# Antibody Fv variants against an ArsR family transcriptional regulator

Target, an ArsR family transcriptional regulator from Pseudomonadota: MAIPLPAEGQPAVIKTDETFESAAELFRVMSAPMRLKIINCLCDGEKNVSYLLTRVHTTQPNMSQHLNTLYQAGLVAKRREGVQIFYRIADQRIVAICEAVCHDIAAKAAS

Starting Fv, with VH and VL each numbered sequentially: VH: QVQLVQSGAEVKKPGASVKVSCKAFGYTFTDFSMHWVRQAPGQGLEWVGWIIPNFGYTTYAQKFQGRVTMTRDTSISTAYMELSRLRSDDTAVYYCARALNDSFILGIWGQGTMVTVSS VL: DIQMTQSPSSVSASVGDRVTIACRASESINNFLNWYQQRPGKAPQLLIYAASNLQSGVPSRFSGSGSGTDFTLTINSLQPEDFATYYCQQYVRLPLTFGGGTKLEIK

A model of the two together, with the target as the first chain:
Amino acid sequence: MAIPLPAEGQPAVIKTDETFESAAELFRVMSAPMRLKIINCLCDGEKNVSYLLTRVHTTQPNMSQHLNTLYQAGLVAKRREGVQIFYRIADQRIVAICEAVCHDIAAKAAS
Amino acid sequence: QVQLVQSGAEVKKPGASVKVSCKAFGYTFTDFSMHWVRQAPGQGLEWVGWIIPNFGYTTYAQKFQGRVTMTRDTSISTAYMELSRLRSDDTAVYYCARALNDSFILGIWGQGTMVTVSS
Amino acid sequence: DIQMTQSPSSVSASVGDRVTIACRASESINNFLNWYQQRPGKAPQLLIYAASNLQSGVPSRFSGSGSGTDFTLTINSLQPEDFATYYCQQYVRLPLTFGGGTKLEIK
């Protein structure tokens, strides 16, 4: 999460061009509705692909592609157990970002 | 036999940069993530960051953000860690460590590279 | 960040003794805990993953237990090669964090 101007008395976080490039890549990876649905499913713990397919309506190859995109971006960790692969949130920032935006959108639509 | 072989010891002055290499043998380099962990003399282990080698995506510990760069060359199965603007408290042994079947279980370690920062 | 606390920081023991090392996490990490052994001048080596699973090649005198926040490494019938420093590490999420270490010394 990019930090707004710090409160008086706290050290400033130095933001570089690399900081902004990394943030842009994070947002690019999060900018797919499918990947946001996957992140939402993983918020409360580790899930295997079979479980994710019951919650997110897509094909197994498409699910695997999105999970690999999240993994290659370092946003999820994976664990192989026999023939199954389990995924979990690796970067807690994406849970916070998803809650900050998606919850508000859903709450406004319901009113 | 799976093995990680790191570059030799480095002595640097404050303000310089250092680049440590970690060459992988005996496995498909792009199948497993690579982590970097350091240990100051007489101290514990500190995670620096990781790289996912297929596309080179990285995440760094916050204290190193802006000073560390992790890269890799998949054609020679080698990972790199570069630390810039060195200071005396960066004096440590730097290890590369490969993940196992879990992204965060560090099962295979290089021999370590001593980096000494002194004036 | 998840903070890992080890105790004791050092222990003196004799060959043949049973030694117990504790590790506590600042929040629940389920069973996502590794134990490493580091002999003097050497890289760390994985001993135990998922709190209780022995890595291949690790002698059966090593065992791990616990879940949630409290974890224990036990070494039964201590051998001369077991004098080393032991680290726990959580692997729930980034950043990966280690305990401060427990140095096991010969009495």
């Amino acid at each position: 999460m990019a930090i707004p101007l710090p409160a008086e008395g706290q050290p400033a976080v130095i933001k570089t061009d690399e900081t902004f490039e990394s943030a842009a890549e994070l947002f690019r990876v999060m900018s797919a509705p499918m990947r946001l649905k996957i992140i939402n499913c993983l918020c409360d713990g580790e899930k295997n692909v079979s479980y994710l397919l019951t919650r997110v309506h897509t094909t197994q190859p498409n699910m695997s592609q999105h999970l690999n995109t999240l993994y290659q971006a370092g946003l999820v960790a994976k664990r192989r157990e026999g023939v199954q692969i389990f995924y979990r949130i690796a970067d807690q920032r994406i849970v916070a970002i998803c809650e900050a935006v998606c919850h508000d959108i859903a709450a406004k639509a319901a009113s | 036999q799976v093995q990680l072989v790191q570059s030799g010891a480095e002595v640097k002055k404050p303000g310089a940069s250092v680049k440590v290499s970690c060459k992988a043998f005996g496995y498909t380099f792009t199948d497993f993530s690579m982590h970097w962990v350091r240990q100051a003399p007489g101290q514990g282990l500190e995670w620096v960051g990781w790289i996912i080698p297929n596309f080179g995506y990285t995440t760094y510990a916050q204290k190193f953000q802006g000073r560390v760069t992790m890269t890799r060359d998949t054609s020679i199965s080698t990972a790199y860690m570069e630390l810039s603007r060195l200071r005396s408290d960066d004096t440590a042994v730097y290890y590369c460590a490969r993940a196992l079947n879990d992204s965060f279980i560090l099962g295979i370690w290089g021999q370590g590279t001593m980096v000494t920062v002194s004036s | 960040d998840i903070q890992m606390t080890q105790s004791p920081s050092s222990v003196s023991a004799s060959v043949g003794d049973r030694v117990t090392i504790a590790c506590r996490a600042s929040e629940s990490i389920n069973n996502f805990l590794n134990w490493y052994q580091q002999r003097p001048g050497k890289a760390p080596q994985l001993l135990i993953y998922a709190a209780s699973n022995l890595q291949s090649g690790v002698p059966s005198r090593f065992s791990g237990s616990g879940s949630g926040t409290d974890f224990t490494l036990t070494i039964n019938s201590l051998q001369p090669e077991d004098f080393a420093t032991y680290y726990c590490q959580q692997y729930v999420r980034l950043p990966l964090t280690f305990g401060g270490g427990t140095k096991l010394e010969i009495k």

All structures and outcomes here were predicted rather than measured, and real binding may differ.

## Design 1: VL R93Y

There was reason to expect that VL R93Y, in CDR-L3, weakened binding. It replaced a positive charge with an aromatic ring, but neither this design nor the starting Fv could be placed reliably on the target, so no contact explained the result.

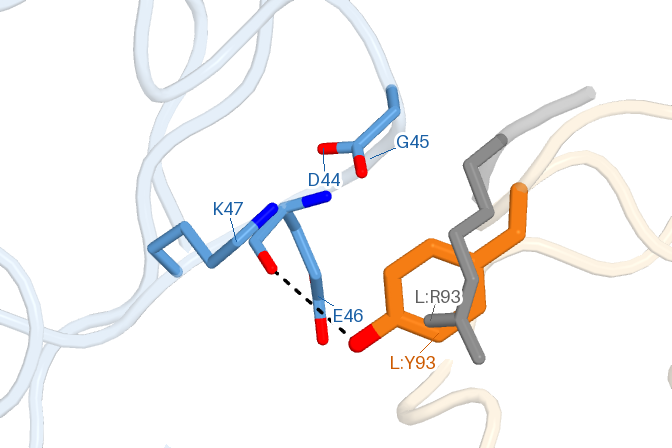
VL R93Y near target D44 to K47, with the old binder laid onto the new pose, the old side chain gray, the new one orange and target residues blue. The close-ups each come from a single predicted structure, whose polar contacts are dashed; only those that persist from model to model count as bonds in the text.

## Design 2: VL V92Y

Carrying VL V92Y, the Fv was predicted to be a weaker binder than the incumbent, still the starting sequence. A small branched side chain in CDR-L3 became a large phenolic one, and the binding mode remained uncertain.

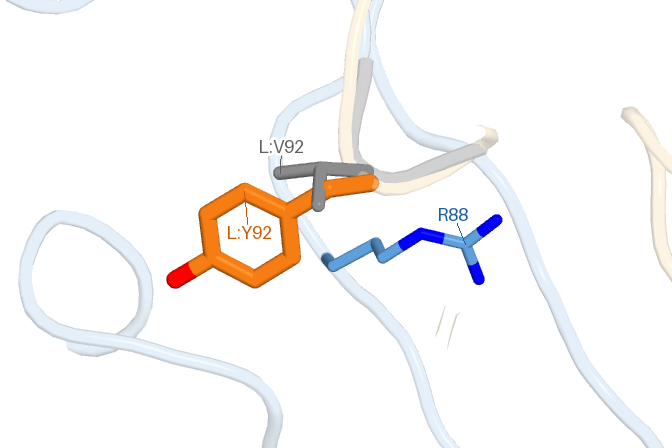
VL V92Y beside target R88.

## Design 3: VH S103R and VL R93F

Put simply, VH S103R with VL R93F made the modelled Fv stick less tightly. CDR-H3 gained a positive charge while CDR-L3 lost one. Without a trustworthy complex, their effects could not be traced to contacts.

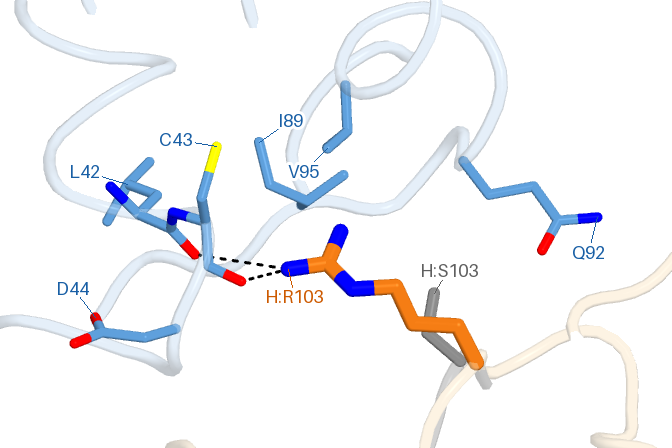
VH S103R near target C43, I89 and Q92, with the old binder laid onto the new pose.

## Design 4: VL F32E and VL L94I

There was reason to expect, with some doubt, that VL F32E and VL L94I together weakened binding. The first exchanged a ring for a carboxylate in CDR-L1, and the second moved an aliphatic branch point in CDR-L3. The placement of the Fv stayed unresolved.

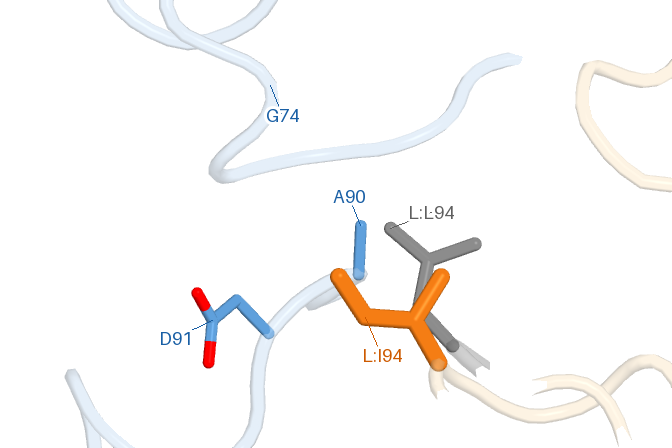
VL L94I beside target G74, A90 and D91.

## Design 5: VH S103R

With VH S103R alone, the Fv was predicted to bind more weakly than the incumbent. A long cationic side chain at this CDR-H3 position thus appeared unfavorable in itself, although no dependable structure showed why.

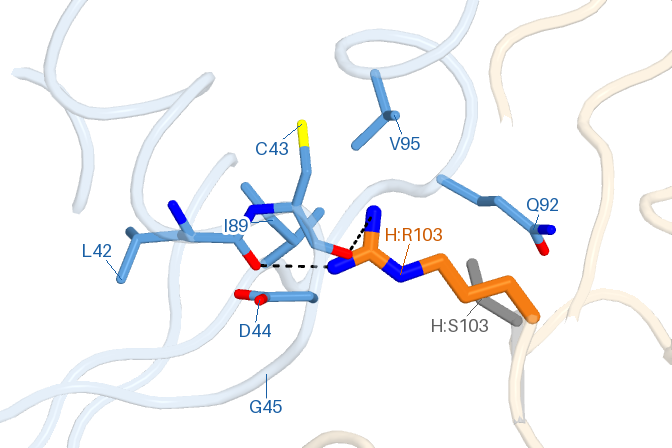
VH S103R near target C43, D44 and I89, with the old binder laid onto the new pose.

## Design 6: VH S103I

In plain terms, VH S103I loosened the predicted hold on the target. Trading the serine hydroxyl for hydrophobic bulk left the binding mode undefined, and the starting Fv remained the incumbent.

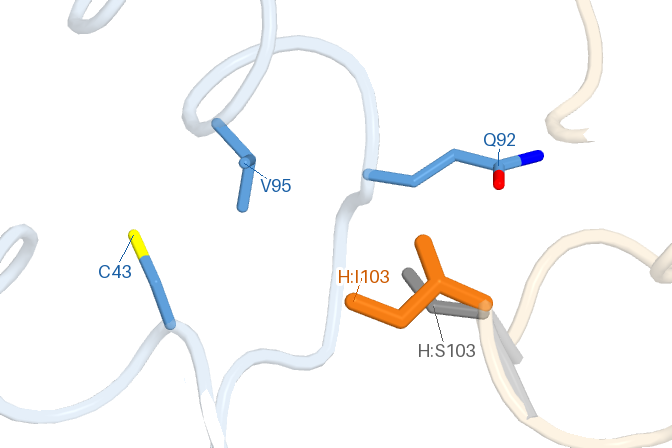
VH S103I near target C43, Q92 and V95, with the old binder laid onto the new pose.

## Design 7: VH S103D

There was reason to expect that VH S103D strengthened binding, and this design became the incumbent. Unlike the serine version, it gave a well-defined complex. The aspartate hydrogen-bonded to Y71 on a target helix and lay against both that residue and target A77. It also engaged target K78, on a strand, through main-chain pairing and a further hydrogen bond to the backbone. A short carboxylate plausibly suited these hydrogen-bond donors in a way that arginine and isoleucine could not.

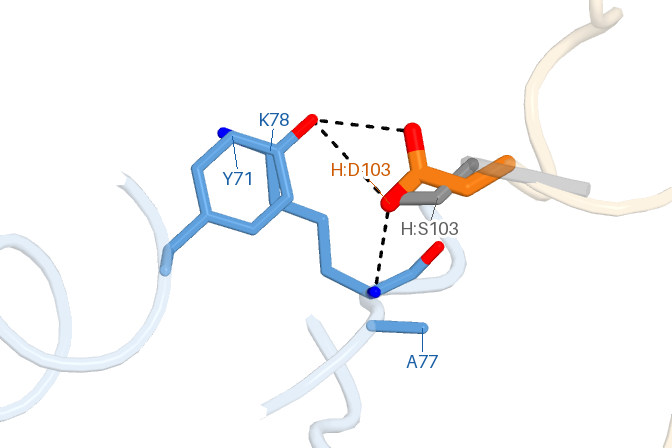
VH S103D with target Y71, A77 and K78.

## Design 8: VH N101S and VH D102S

Carrying VH N101S and VH D102S in CDR-H3, the Fv was predicted to be a far weaker binder than the incumbent. VH N101 had rested against target R80 and paired with its backbone, while VH D102 had touched target R79 and formed a salt bridge with target R88. The two serines left no reliable complex. Loss of the charge pair was a likely contributor, though the substitutions were not separated.

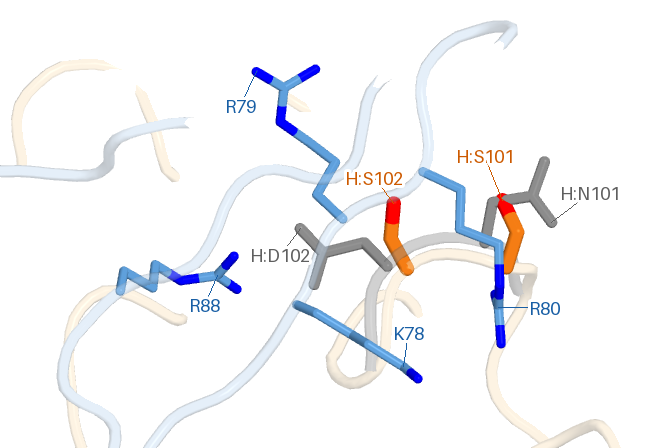
VH N101S and VH D102S laid onto the incumbent's pose, near target R79, R80 and R88.

## Design 9: VH W50P and VH F104Y

Put simply, VH W50P with VH F104Y made the modelled Fv stick less tightly. In CDR-H2, the tryptophan had only grazed target G74, and proline made no persistent contact. In CDR-H3, the phenylalanine had covered target A77 and A90, whereas tyrosine kept only A77. Either the reduced nonpolar contact or a disturbed VH fold could have been responsible.

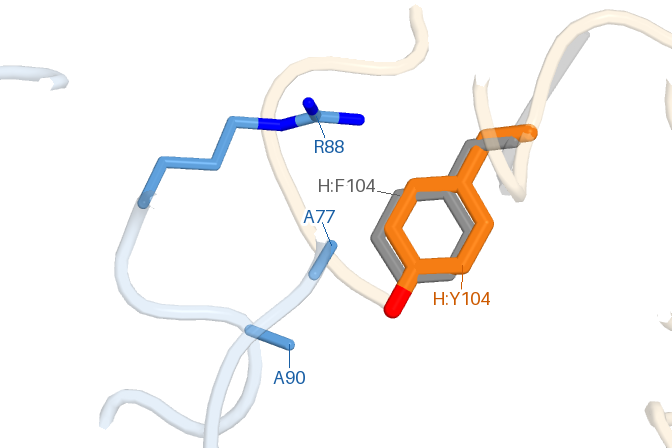
VH F104Y with target A77, R88 and A90.

## Design 10: VH D102P

There was reason to expect that VH D102P made binding much weaker. The aspartate had lain against target R79 and paired with the charge of target R88; with proline, the Fv could no longer be placed with confidence. This singled out the position as important, although proline both removed a charge and constrained the backbone.

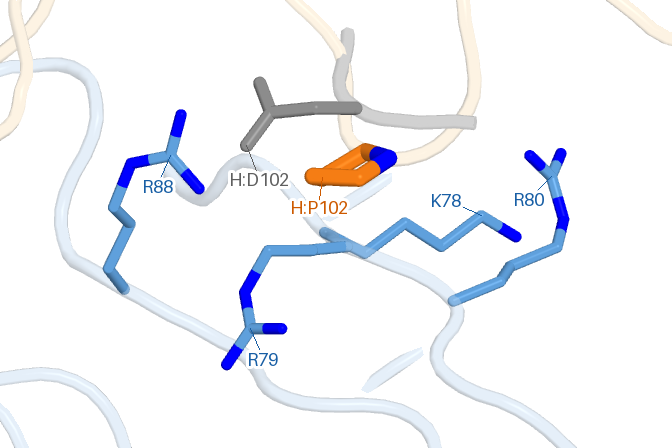
VH D102P laid onto the incumbent's pose, near target R79 and R88.

## Design 11: VH N101P and VH D103G

With VH N101P and VH D103G, the Fv was predicted to bind far more weakly than the incumbent. The original residues had paired with the target backbone at R80 and K78, respectively. Proline has no amide hydrogen to donate, and glycine offers no side chain to target Y71, so either might have caused the accompanying loss of a defined complex.

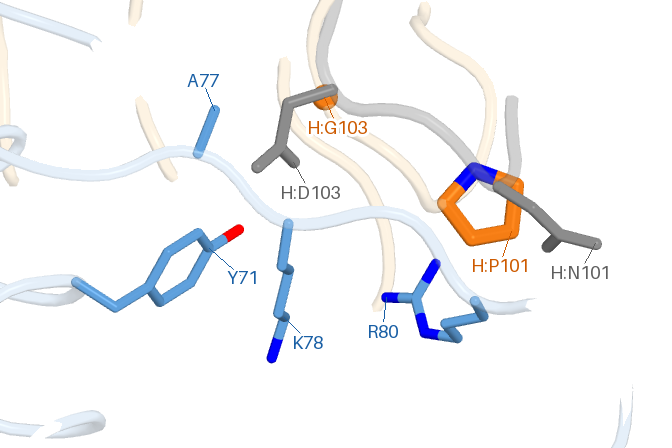
VH N101P and VH D103G laid onto the incumbent's pose, near target Y71, K78 and R80.

## Design 12: VH D102W and VL V92W

In short, VH D102W with VL V92W greatly loosened the predicted hold. The aspartate's salt bridge to target R88 was no longer possible, and the valine, which had merely brushed target R88 and I89, gave way to a bulky indole. No credible binding mode remained, perhaps through lost charge, crowding or both.

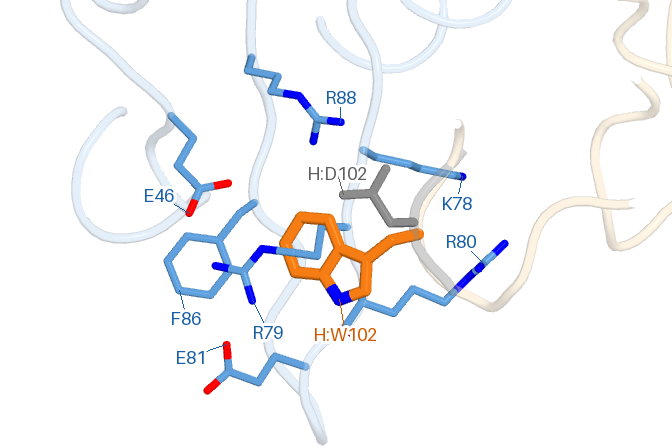
VH D102W laid onto the incumbent's pose, near target R79, F86 and R88.

## Design 13: VH D103W and VL L94F

There was reason to expect much weaker binding from VH D103W with VL L94F. Tryptophan could not accept hydrogen bonds as the aspartate presumably had from target Y71 and K78. VL L94 had paired with target A90 through its main chain, which phenylalanine could in principle also do, but the new complex was too uncertain to tell.

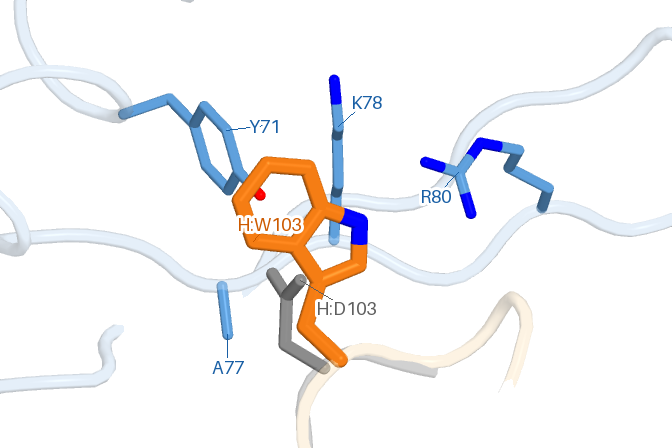
VH D103W laid onto the incumbent's pose, near target Y71, A77 and K78.

## Design 14: VH F55N and VH D103P

Carrying VH F55N and VH D103P, the Fv was predicted to be a far weaker binder than the incumbent. CDR-H2 lost a ring that had rested on target Q72, and CDR-H3 lost both the carboxylate and the amide hydrogen of the residue bonded to target Y71 and K78. The model settled on no clear arrangement.

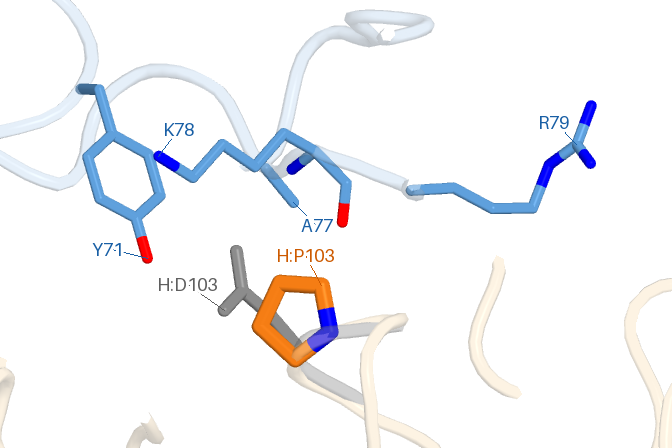
VH D103P laid onto the incumbent's pose, near target Y71, A77 and K78.

## Design 15: VH F104Y

Put simply, VH F104Y alone made the modelled Fv stick far less tightly. Phenylalanine had lain against target A77 and A90, whereas tyrosine gave no dependable complex, suggesting that these nonpolar alanines tolerated a hydroxyl poorly. The contacts did not explain why the penalty had been milder alongside VH W50P.

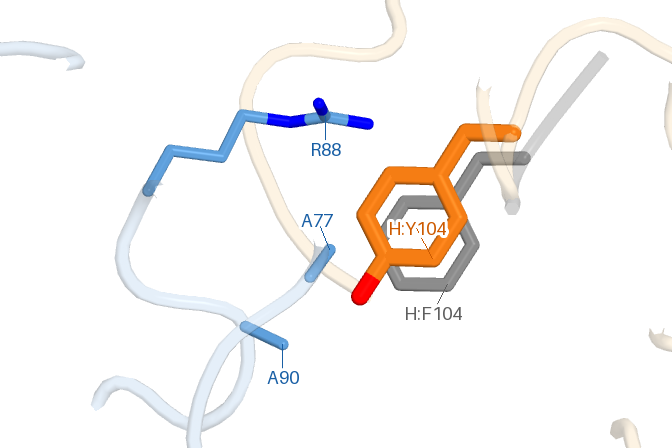
VH F104Y near target A77, R88 and A90.

## Design 16: VL R93Y

There was reason to expect that VL R93Y, now in the presence of VH D103, made binding much stronger, and this design became the incumbent. Arginine had contacted only target Q92, while tyrosine spread across target I89, A90 and Q92. VL E27 gained a hydrogen bond to target Q92, although VL Y91 lost its backbone bond to target R88.

The same substitution had fared poorly in design 1. Its broad ring probably helped only once CDR-H3 was anchored.

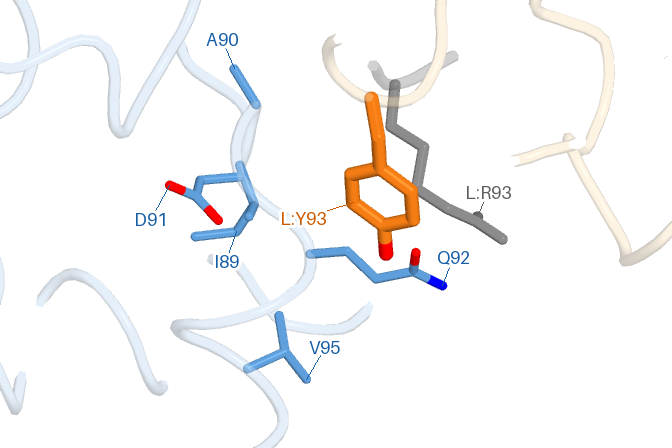
VL R93Y with target I89, A90 and Q92.

## Design 17: VH N54D and VL Y93R

With VH N54D and VL Y93R, the Fv was predicted to bind more weakly than the incumbent. Neither residue at VH position 54, in CDR-H2, engaged the target steadily. The restored arginine kept only target Q92, and the VL E27 hydrogen bond disappeared. VL Y91 regained its bond to target R88, and VL F32 and VL L94 met target E46 and A90, respectively, but these gains apparently did not compensate.

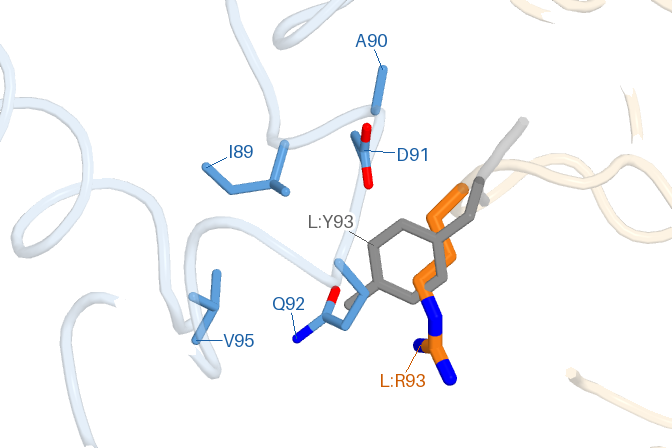
VL Y93R with target I89, A90 and Q92.

## Design 18: VH Y57N and VL Y91G

In plain terms, VH Y57N with VL Y91G tightened the predicted hold, and both were kept. In CDR-H2, the tyrosine had lain along target Q72, A73 and G74 and hydrogen-bonded to the A73 backbone; asparagine instead rested on Q72 and bonded to its backbone. In CDR-L3, the tyrosine had scarcely reached target R88, whereas glycine bonded to it through the main chain. VH D103 also settled against target K78. Smaller residues may have allowed a closer fit, but neither substitution could be credited alone.

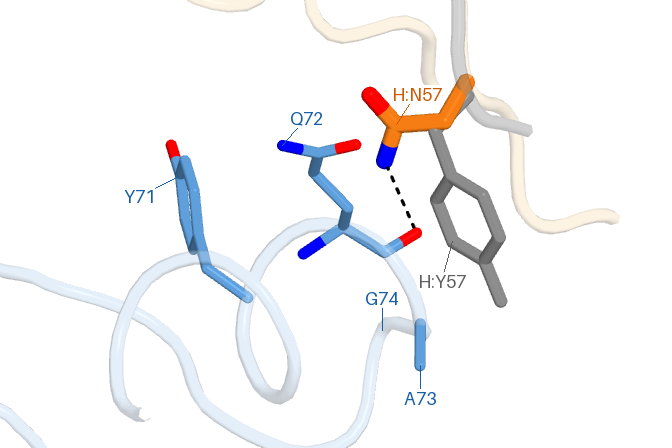
VH Y57N with target Y71, Q72, A73 and G74.

## The final Fv and the preferences of the target

Design 18 was the best overall and was predicted to bind far more strongly than the starting Fv. It carried VH Y57N, VH S103D, VL Y91G and VL R93Y.

Final sequence: VH: QVQLVQSGAEVKKPGASVKVSCKAFGYTFTDFSMHWVRQAPGQGLEWVGWIIPNFGNTTYAQKFQGRVTMTRDTSISTAYMELSRLRSDDTAVYYCARALNDDFILGIWGQGTMVTVSS VL: DIQMTQSPSSVSASVGDRVTIACRASESINNFLNWYQQRPGKAPQLLIYAASNLQSGVPSRFSGSGSGTDFTLTINSLQPEDFATYYCQQGVYLPLTFGGGTKLEIK

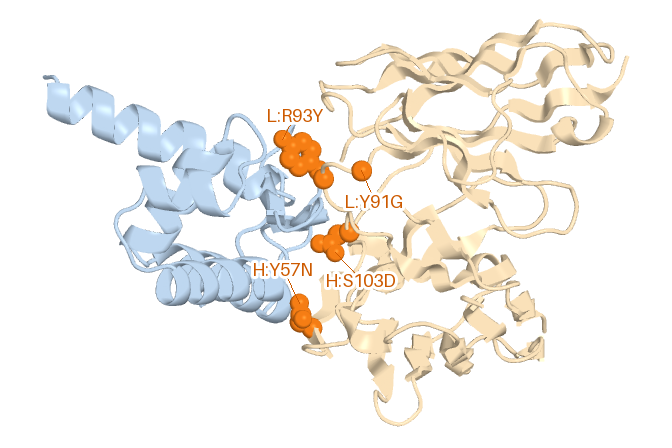
The final complex, with the target pale blue, the Fv pale orange and side chains that differ from the start as orange spheres.

The predictions favored a CDR-H3 whose backbone paired with the target strand at K78 and R80, through VH D103 and VH N101. The preferred side chains were aspartate at VH 103 for target Y71 and K78, aspartate at VH 102 for target R88, and phenylalanine at VH 104 over target A77 and A90.

With that anchor present, they favored tyrosine at VL 93 across target I89, A90 and Q92, flanked by main-chain bonds from VL G91 and VL L94. VL E27 and VL F32 added contacts with target Q92 and R88, while VH W50, I52, F55 and N57 covered the target helix at Y71 and Q72.

The predictions argued against arginine or isoleucine at VH 103, proline at VH 102 and a hydroxyl on the VH 104 ring. Every design that gave up either of the two CDR-H3 aspartates was expected to bind far more weakly.